# Side-chain swaps in a minibinder against a bacterial protein

The target is a bacterial mandelate racemase/muconate lactonizing enzyme C-terminal domain-containing protein.

Target sequence: MERGSHWERVAGLPLRVESYELTGHDRDYGSFTRPSTVIHLRGAGEEGIGEDVVYDVLDQIAHRDGGPVHDFGGVSTLGEFSALVGELDLFPVAAPGMEASRHYRRWAFESAALDLALRQAGLPFHEAVGRDPQPLEFVCSTRLTTFDEEGGSSTEAIRKRLERYPGLEFKLDPENDWTPELIAEIAEIATVDSLDLKGFYKGTPVDVETDPELYRQVAEAFPGAYLEDPDVNDETRPLLEPIADRVTWDAPLHSLADITSLEWTPKAINSKPSRFGSLQELFAVYEHCAANGIAIYGGGQGEVEVGRGQIQYLASLFHAGTPNDTAPSGYNDPAVPPGLPTSPMAPVPSATGFRWG

Starting binder sequence: MSKKEQLEKLVRKLLRKLGLKLEDLNLYLTENGILIVSMKEVFELLKESGDKELEKEFFREFDDDIQAYGDPMALEGYVTIDANKEDD

Modelled complex:
């Protein structure tokens, strides 16, 4: 019988939750506003925080307007807290706009509870799980397509970022307008660690029509890159099967069962903790991947507050040396500001809790 | 015209294209007559319209913001519409 699983190391942490509150941290991007809610759990003179990355603004408003409705006073451990939130209706006002939001909100509560339990114990997360933070490798995810009158994909976004950060490496989203000439230029000027083929966005404005020739061209031009979320069909399967060890998954992965149900056993997956929902599920994924030689690289869910640092902390402990899609947010700023941390990023764990920076 | 005002104008244009009114949207109305409309609903209406030129106009307003995120699906935030203003 195995002991010392990551979940077992933290599930028994004493936890006292006396109250909680919700604060809105909506980020204004000019054209639109990204809603975000921070959950503040309080107990024994400490505070634990987690970020609700639910995208639907009506669900966010309903959450904040409803206020704290759950009573956590009966839990005495992190494990009891996790079991309780797994049974609660975390959307008591109305069903969420999308089912994935149930995991996002659960993650907010559980990450806040982990932070609180650790702060109450006077421990940082890395000590609780018995791991040393490592320098965090990251890539910049950027889009090459513009929507101005002349339109189309170019290397401008890459060149602009490399001018200030010449060692920066990339995750790119191939588009149907990528010509052989553009692909060759990208390969000449940049290191591309992963290519997001967007096979799961059918019917959206950002849908990339499946093009087997584009798949072949980018797979050949970037032989070291992961191929994330391809559309696997009768035309693409012959191209992908010979290189299946480069095929990775993000969008379809909401649980360990999703990973074990994959047609091809992956050599790597994208871990987005909020998509897995619970700490127990996240750690089961980590342990499964370690046991089966599956690499993990990290991803985020548009965190604008504490959540970004929390996923960087996880990556620093469990998958620091992979091309993590967890760059400091300034890399995506159109102005490309100076002074950003470069990859690999030095560890900055908090003295106690599940916090980073 | 601000980015928010331009986007409001595009949303109203989209509604006219579809024969819809503001009250047909799944929205939140503030006490001051400002409507909060999810971008998810706007994207769904753009898909229903099939109007690629309007879609292009819409994404031109987001161009810098799309670069900032790296993934347009993260644009599931919200926009505001002043229900007290008359449609252009």
């Amino acid at each position: 019988m195995e002991r010392g699983s990551h979940w077992e190391r933290v599930a028994g942490l004493p936890l006292r939750v006396e109250s909680y509150e919700l604060t809105g941290h909506d980020r204004d991007y000019g054209s639109f506003t990204r809603p975000s809610t921070v959950i503040h759990l309080r107990g024994a003179g400490e505070e634990g925080i987690g970020e609700d990355v639910v995208y639907d603004v009506l669900d966010q408003i309903a959450h904040r307007d409803g206020g704290p409705v759950h009573d956590f006073g009966g839990v005495s451990t992190l494990g009891e807290f996790s079991a309780l939130v797994g049974e609660l209706d975390l959307f008591p006002v109305a069903a969420p706009g999308m089912e994935a939001s149930r995991h996002y909100r659960r993650w907010a509560f559980e990450s806040a509870a982990l932070d609180l339990a650790l702060r109450q114990a006077g421990l940082p997360f890395h000590e609780a799980v018995g791991r040393d933070p490592q320098p965090l490798e990251f890539v910049c995810s950027t889009r090459l397509t513009t929507f101005d009158e002349e339109g189309g994909s170019s290397t401008e976004a890459i060149r602009k970022r490399l001018e200030r950060y010449p060692g920066l490496e990339f995750k790119l989203d191939p588009e149907n307008d990528w010509t052989p000439e553009l692909i060759a230029e990208i390969a000449e000027i940049a290191t591309v660690d992963s290519l997001d083929l967007k096979g799961f966005y059918k019917g959206t404005p950002v849908d990339v029509e499946t093009d087997p020739e584009l798949y072949r061209q980018v797979a050949e031009a970037f032989p070291g890159a992961y191929l994330e979320d391809p559309d696997v069909n009768d035309e693409t399967r012959p191209l992908l099967e010979p290189i299946a060890d480069r095929v990775t998954w993000d969008a379809p992965l909401h649980s360990l069962a999703d990973i074990t149900s994959l047609e091809w056993t992956p050599k790597a997956i994208n871990s987005k903790p909020s998509r897995f929902g619970s700490l127990q599920e996240l750690f089961a994924v980590y342990e499964h991947c370690a046991a089966n030689g599956i690499a993990i690289y990290g991803g985020g869910q548009g965190e604008v507050e504490v959540g970004r640092g929390q996923i960087q902390y996880l990556a620093s402990l469990f998958h620091a040396g992979t091309p993590n899609d967890t760059a400091p947010s300034g890399y995506n700023d159109p102005a490309v500001p100076p002074g950003l941390p470069t990859s690999p990023m030095a560890p900055v764990p908090s003295a106690t809790g599940f916090r980073w920076g | 015209m601000s980015k928010k005002e331009q986007l409001e104008k595009l949303v109203r244009k989209l509604l006219r294209k579809l024969g819809l009114k503001l009250e047909d949207l799944n929205l939140y109305l503030t006490e001051n007559g400002i409507l909060i409309v999810s971008m998810k609903e706007v994207f769904e209406l753009l898909k229903e319209s099939g109007d690629k030129e309007l879609e292009k106009e819409f994404f031109r307003e987001f161009d810098d913001d799309i670069q900032a995120y790296g993934d347009p699906m993260a644009l599931e935030g919200y926009v505001t519409i002043d229900a007290n203003k008359e449609d252009d």

All structures and outcomes here are computed predictions rather than measurements, and real binding may differ.

## 1. Gln67 to Ser

If we swap the binder's Gln67 to Ser, does predicted binding go down?

Result: No, it holds steady. Gln67, in helix 3, only grazes the target around Arg143 and Thr145, and the shorter serine does much the same. There appears to be little to lose here, although binder Phe62 also slips off target Phe32. The starting sequence remains the working design.

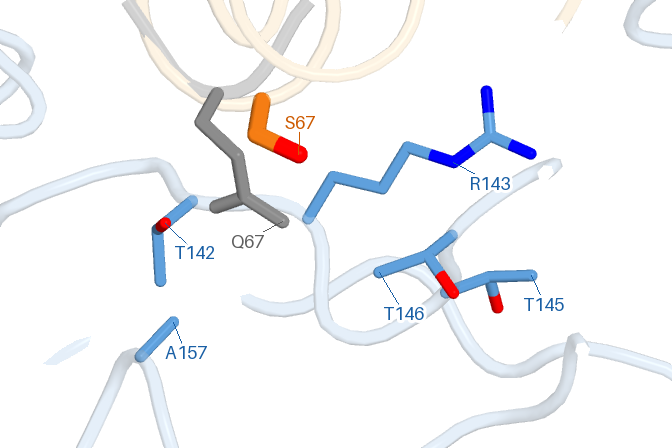
Gln67 to Ser near target Arg143, Thr145 and Thr146, with the old side chain gray, the new one orange and target residues blue. Only one of the repeated predictions is pictured each time, with dashes for its possible hydrogen bonds; the text counts only contacts that most of the models share.

## 2. Arg60 to Trp

True or false: the Arg60 to Trp variant is predicted to outperform the working design.

Result: False, the two roughly tie. Arg60, in helix 3, rests against target Asp148. Tryptophan keeps that contact and also reaches target Phe147, but the added packing brings no clear benefit, so Arg60 stays.

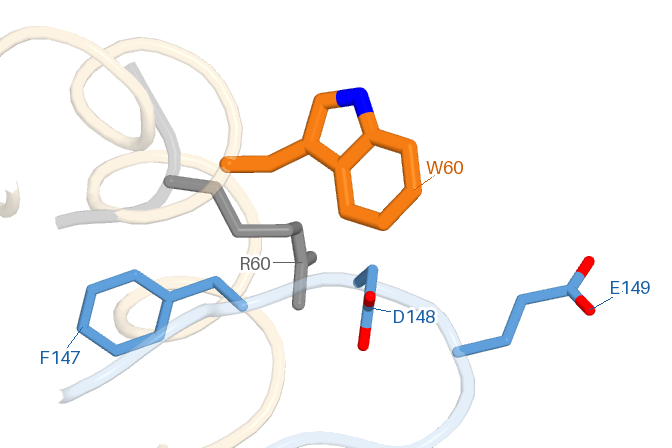
Arg60 to Trp beside target Phe147, Asp148 and Glu149.

## 3. Glu61 to Val

What does Glu61 to Val do to the modelled strength of the complex?

Result: It strengthens it. Glu61, in helix 3, hydrogen-bonds through its backbone to target Ser31, which valine only brushes. The gains lie elsewhere: binder Lys4 bonds to the backbone of target Gly30, and binder Tyr69 packs against and hydrogen-bonds to target Arg34. The benefit may therefore come from a small shift in how the binder sits. Val61 joins the working design.

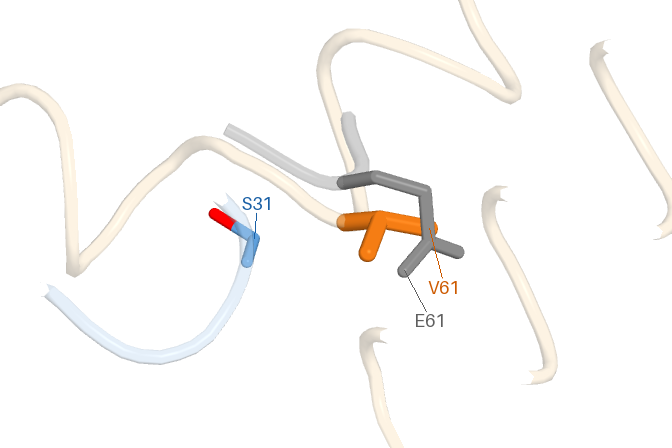
Glu61 to Val beside target Ser31.

## 4. Lys3 to Val

Would Lys3 to Val help or hurt the predicted interaction?

Result: It would hurt. Either side chain, in helix 1, lies against target Ser31, so local contacts do not explain the drop. Farther away, binder Tyr69 leaves target Arg34 for Asn332, and nearby backbone bonds rearrange, which may contribute. Lys3 stays.

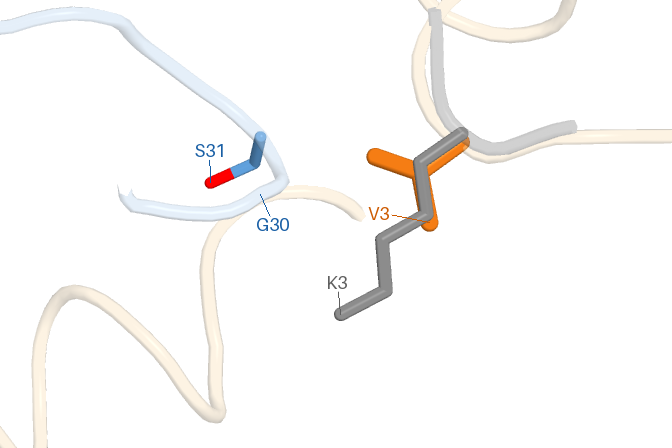
Lys3 to Val near target Gly30 and Ser31.

## 5. Tyr28 to Lys

Claim: the Tyr28 to Lys variant is a better predicted binder than the working design. Agree or disagree?

Result: Disagree; it is about equal. Tyr28, in strand 1, leans on Ile61 and hydrogen-bonds to Asp65, both in a target helix. Lysine keeps the Ile61 contact and forms a salt bridge with that aspartate. Its long carbon chain and charged tip seem to cover both of tyrosine's jobs. The working design keeps Tyr28.

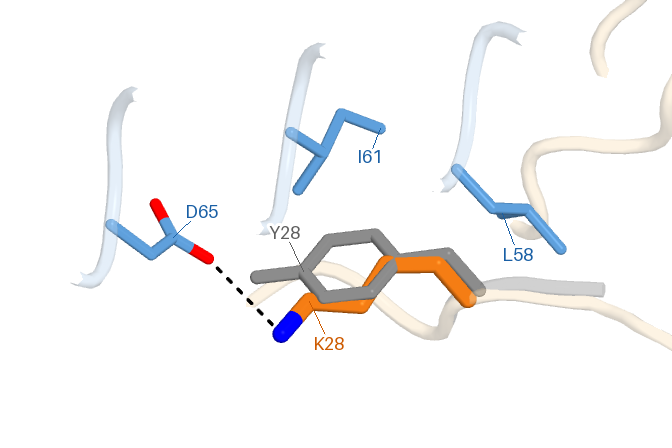
Tyr28 to Lys beside target Leu58, Ile61 and Asp65.

## 6. Phe59 to Ile

Is predicted binding lost with Phe59 to Ile?

Result: Yes, it declines. Both residues reach from helix 3 to target Phe147, but a flat aromatic ring probably fits that partner better than a smaller, branched side chain. Binder Asp64 also loses touch with target Pro334. Phe59 is retained.

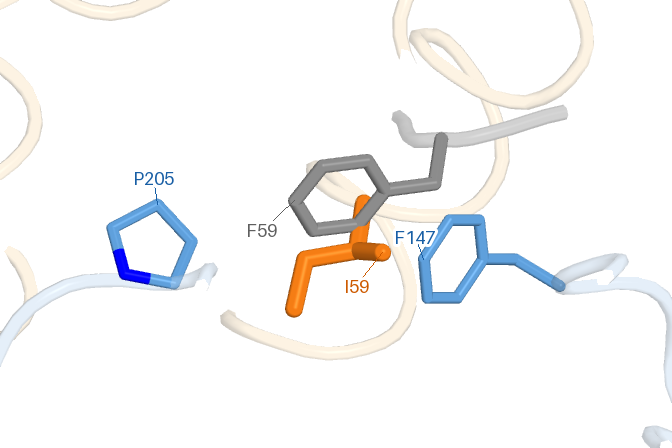
Phe59 to Ile near target Phe147 and Pro205.

## 7. Asp65 to Tyr

If we swap the binder's Asp65 to Tyr, does computed binding go down?

Result: Yes, it drops. This helix 3 aspartate nestles against the target loop carrying Tyr29, Ser31 and Phe32, hydrogen-bonding to both the backbone and side chain of Ser31. Tyrosine still touches the aromatic residues but gives up those bonds, and binder Tyr69 releases target Arg34. The loop appears to prefer a compact hydrogen-bond acceptor, and Asp65 stays.

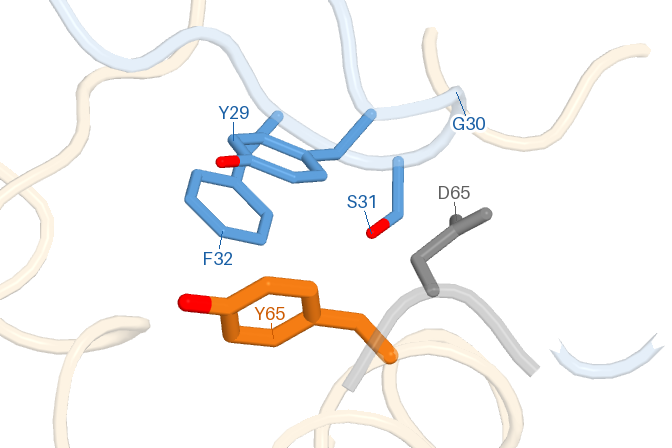
Asp65 to Tyr beside target Tyr29, Gly30, Ser31 and Phe32.

## 8. Lys4 to Arg

True or false: the Lys4 to Arg variant is expected to bind better than the working design.

Result: False, they come out about level. Lys4, in helix 1, forms a salt bridge with target Asp28 and a hydrogen bond to the backbone of Gly30. Arginine, also positive, preserves both and adds a bond to target Thr33 without an evident advantage. Lys4 remains.

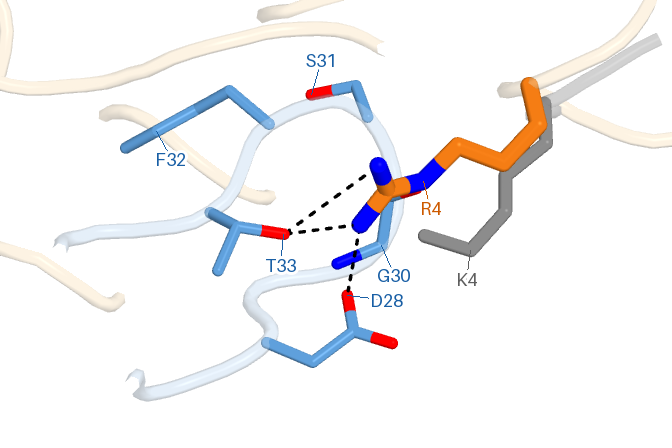
Lys4 to Arg near target Asp28, Gly30 and Thr33.

## 9. Lys4 to Leu

What does Lys4 to Leu do to the predicted strength of the complex?

Result: It weakens it. Leucine loses the links to target Asp28 and Gly30 and merely skims the loop. Elsewhere, binder Gln67 and Tyr69 lose hydrogen bonds, and binder Asp63 comes close to the like charge of target Asp148. Since arginine is tolerated, position 4 likely needs a positive hydrogen-bond donor. The swap is set aside.

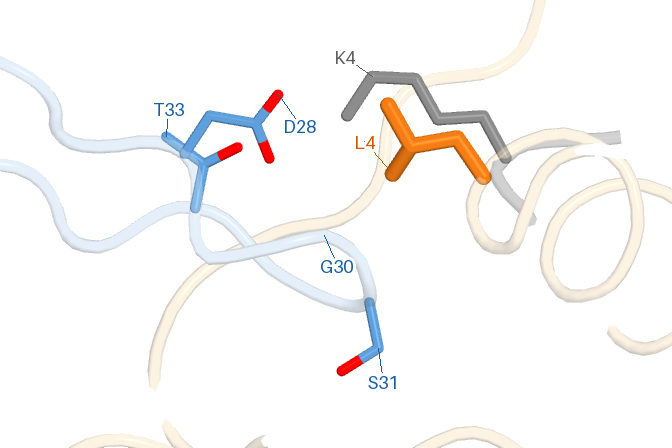
Lys4 to Leu near target Asp28, Gly30 and Ser31.

## 10. Tyr78 to Arg

Would Tyr78 to Arg help or hurt the modelled interaction?

Result: It would hurt a great deal. Tyr78, in strand 3, fits against target Asp26, Thr33, Pro35 and Val57, hydrogen-bonds to Asp26 and pairs backbone to backbone with Thr33. Arginine instead forms a salt bridge with target Asp56 and touches Val57 and Leu58. A new charge pair apparently cannot replace the ring's fit and the strand pairing. Tyr78 stays.

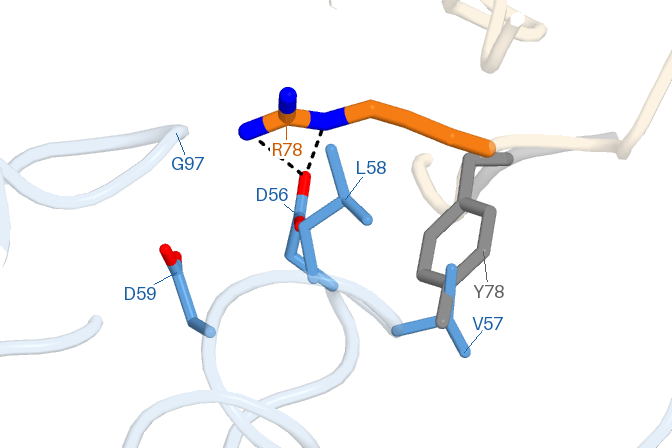
Tyr78 to Arg, with the old binder laid onto the new pose, near target Asp56, Val57 and Leu58.

## 11. Gln67 to Leu

Claim: the Gln67 to Leu variant beats the working design in predicted binding. Agree or disagree?

Result: Disagree; the two are comparable. In the working design, Gln67 now hydrogen-bonds to the backbone of target Arg143. Leucine trades this for packing against the same residue, while binder Ala68 loses its backbone pairing with target Asn332. Together with the serine variant, this suggests a tolerant position. Gln67 is kept.

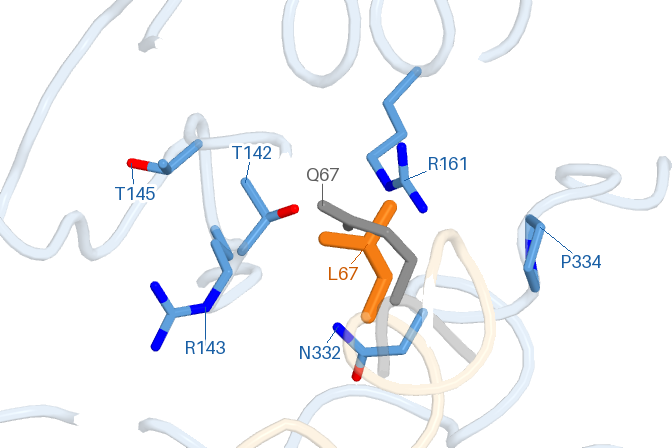
Gln67 to Leu near target Arg143, Thr145 and Asn332.

## 12. Asp64 to Tyr

Is binding expected to be lost with Asp64 to Tyr?

Result: Yes, it is predicted to decline. Asp64, in helix 3, sits against target Pro334, whereas tyrosine finds no stable partner despite its size. Binder Gln67 and Ala68 also lose hydrogen bonds to the target backbone, suggesting that the swap unsettles neighbouring residues. Asp64 stays.

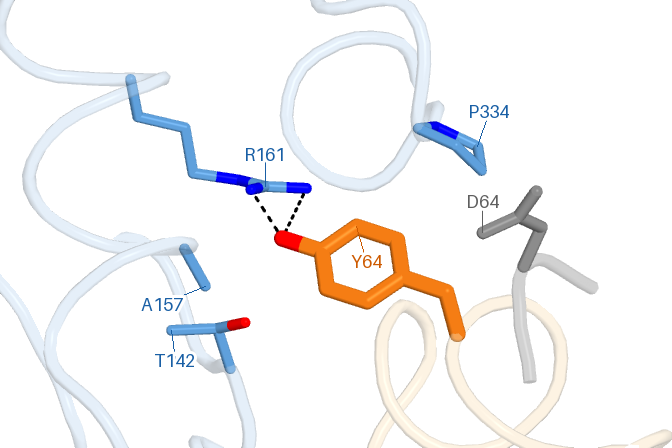
Asp64 to Tyr near target Ala157, Arg161 and Pro334.

## 13. Glu76 to Ala

If we swap Glu76 to Ala, does predicted binding go down?

Result: No, it goes up by a wide margin. Glu76, in helix 4, lies against target Tyr55 without forming a salt bridge to the target. Alanine touches both Tyr55 and target Arg34, although binder Phe62 comes away from target Ser31. A methyl group may allow a closer fit while avoiding the cost of stripping water from a carboxylate. Ala76 joins Val61 in the working design.

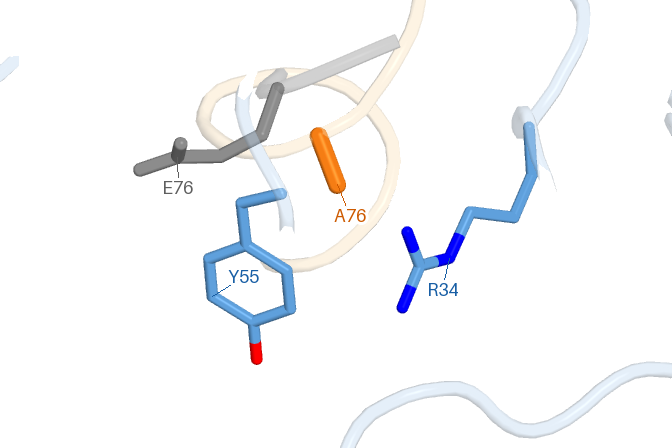
Glu76 to Ala beside target Arg34 and Tyr55.

## 14. Asp64 to Gly

True or false: the Asp64 to Gly variant is predicted to outperform the working design.

Result: False, it underperforms. Asp64 now has a salt bridge with target Lys160 as well as its Pro334 contact. Glycine loses both, though binder Leu7 gains contact with target Ser31. Bulky tyrosine and tiny glycine each fail to engage the target here, so aspartate's particular size and charge probably matter. It is kept again.

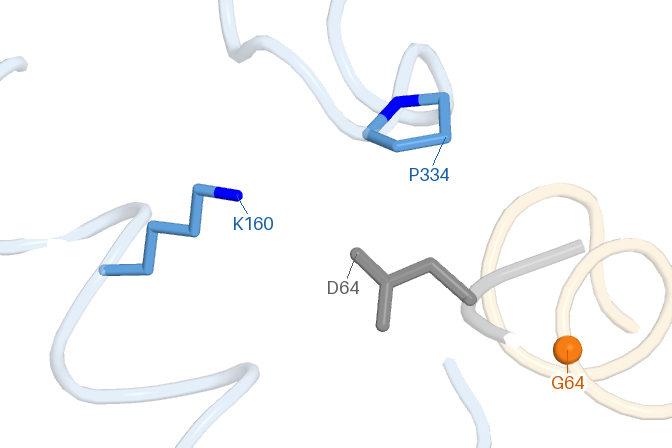
Asp64 to Gly near target Lys160 and Pro334.

## 15. Asp71 to Phe

What does Asp71 to Phe do to the computed strength of the complex?

Result: It strengthens it. Asp71, in helix 4, forms a salt bridge with target Lys198 but also sits near the negative target residues Asp173 and Asp196. Phenylalanine instead settles against target Phe147 and Val206. Less repulsion and more hydrophobic packing plausibly outweigh the lost bridge.

Elsewhere, binder Arg60 gains a salt bridge with target Glu149, binder Leu7 meets target Ser31, and binder Ser38 replaces Ile36 against target Val57. Binder Asp64 leaves target Pro334, so that contact alone seems dispensable. Phe71 is carried forward.

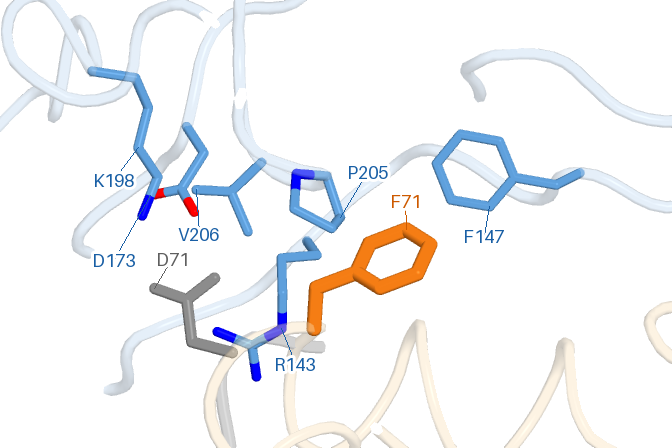
Asp71 to Phe among target Phe147, Asp173, Lys198 and Val206.

## The best design and what the target favors

The best design of the series combines Glu61 to Val, Glu76 to Ala and Asp71 to Phe. It is predicted to bind far better than the start, with a confidently modelled interface.

Final binder sequence: MSKKEQLEKLVRKLLRKLGLKLEDLNLYLTENGILIVSMKEVFELLKESGDKELEKEFFRVFDDDIQAYGFPMALAGYVTIDANKEDD

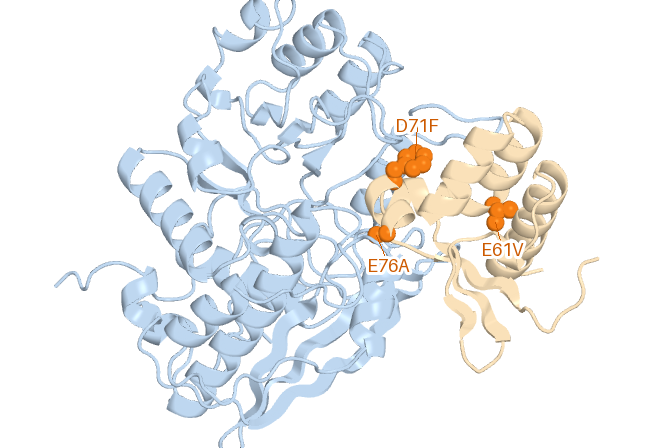
The whole final complex, with the target pale blue, the binder pale orange and side chains that differ from the start as orange spheres.

The predictions favor a binder that grips the target stretch from Asp26 to Pro35. Binder Tyr78, whose replacement costs the most, supplies ring packing, a hydrogen bond and strand pairing. Binder Asp65 accepts hydrogen bonds from target Ser31, and lysine or arginine at position 4 pairs with target Asp28.

Against target Phe147, the predictions favor phenylalanine at binder positions 59 and 71. They also prefer small nonpolar residues to glutamate at 61 and especially at 76, where alanine faces target Arg34 and Tyr55. Binder positions 28, 60 and 67 tolerate the swaps tried, and extra contacts there need not improve predicted binding.

The changes to avoid, on these predictions, are trading away the rings at binder positions 59 and 78, removing the charges of Lys3, Lys4, Asp64 or Asp65, and placing an acidic side chain beside target Asp173 and Asp196.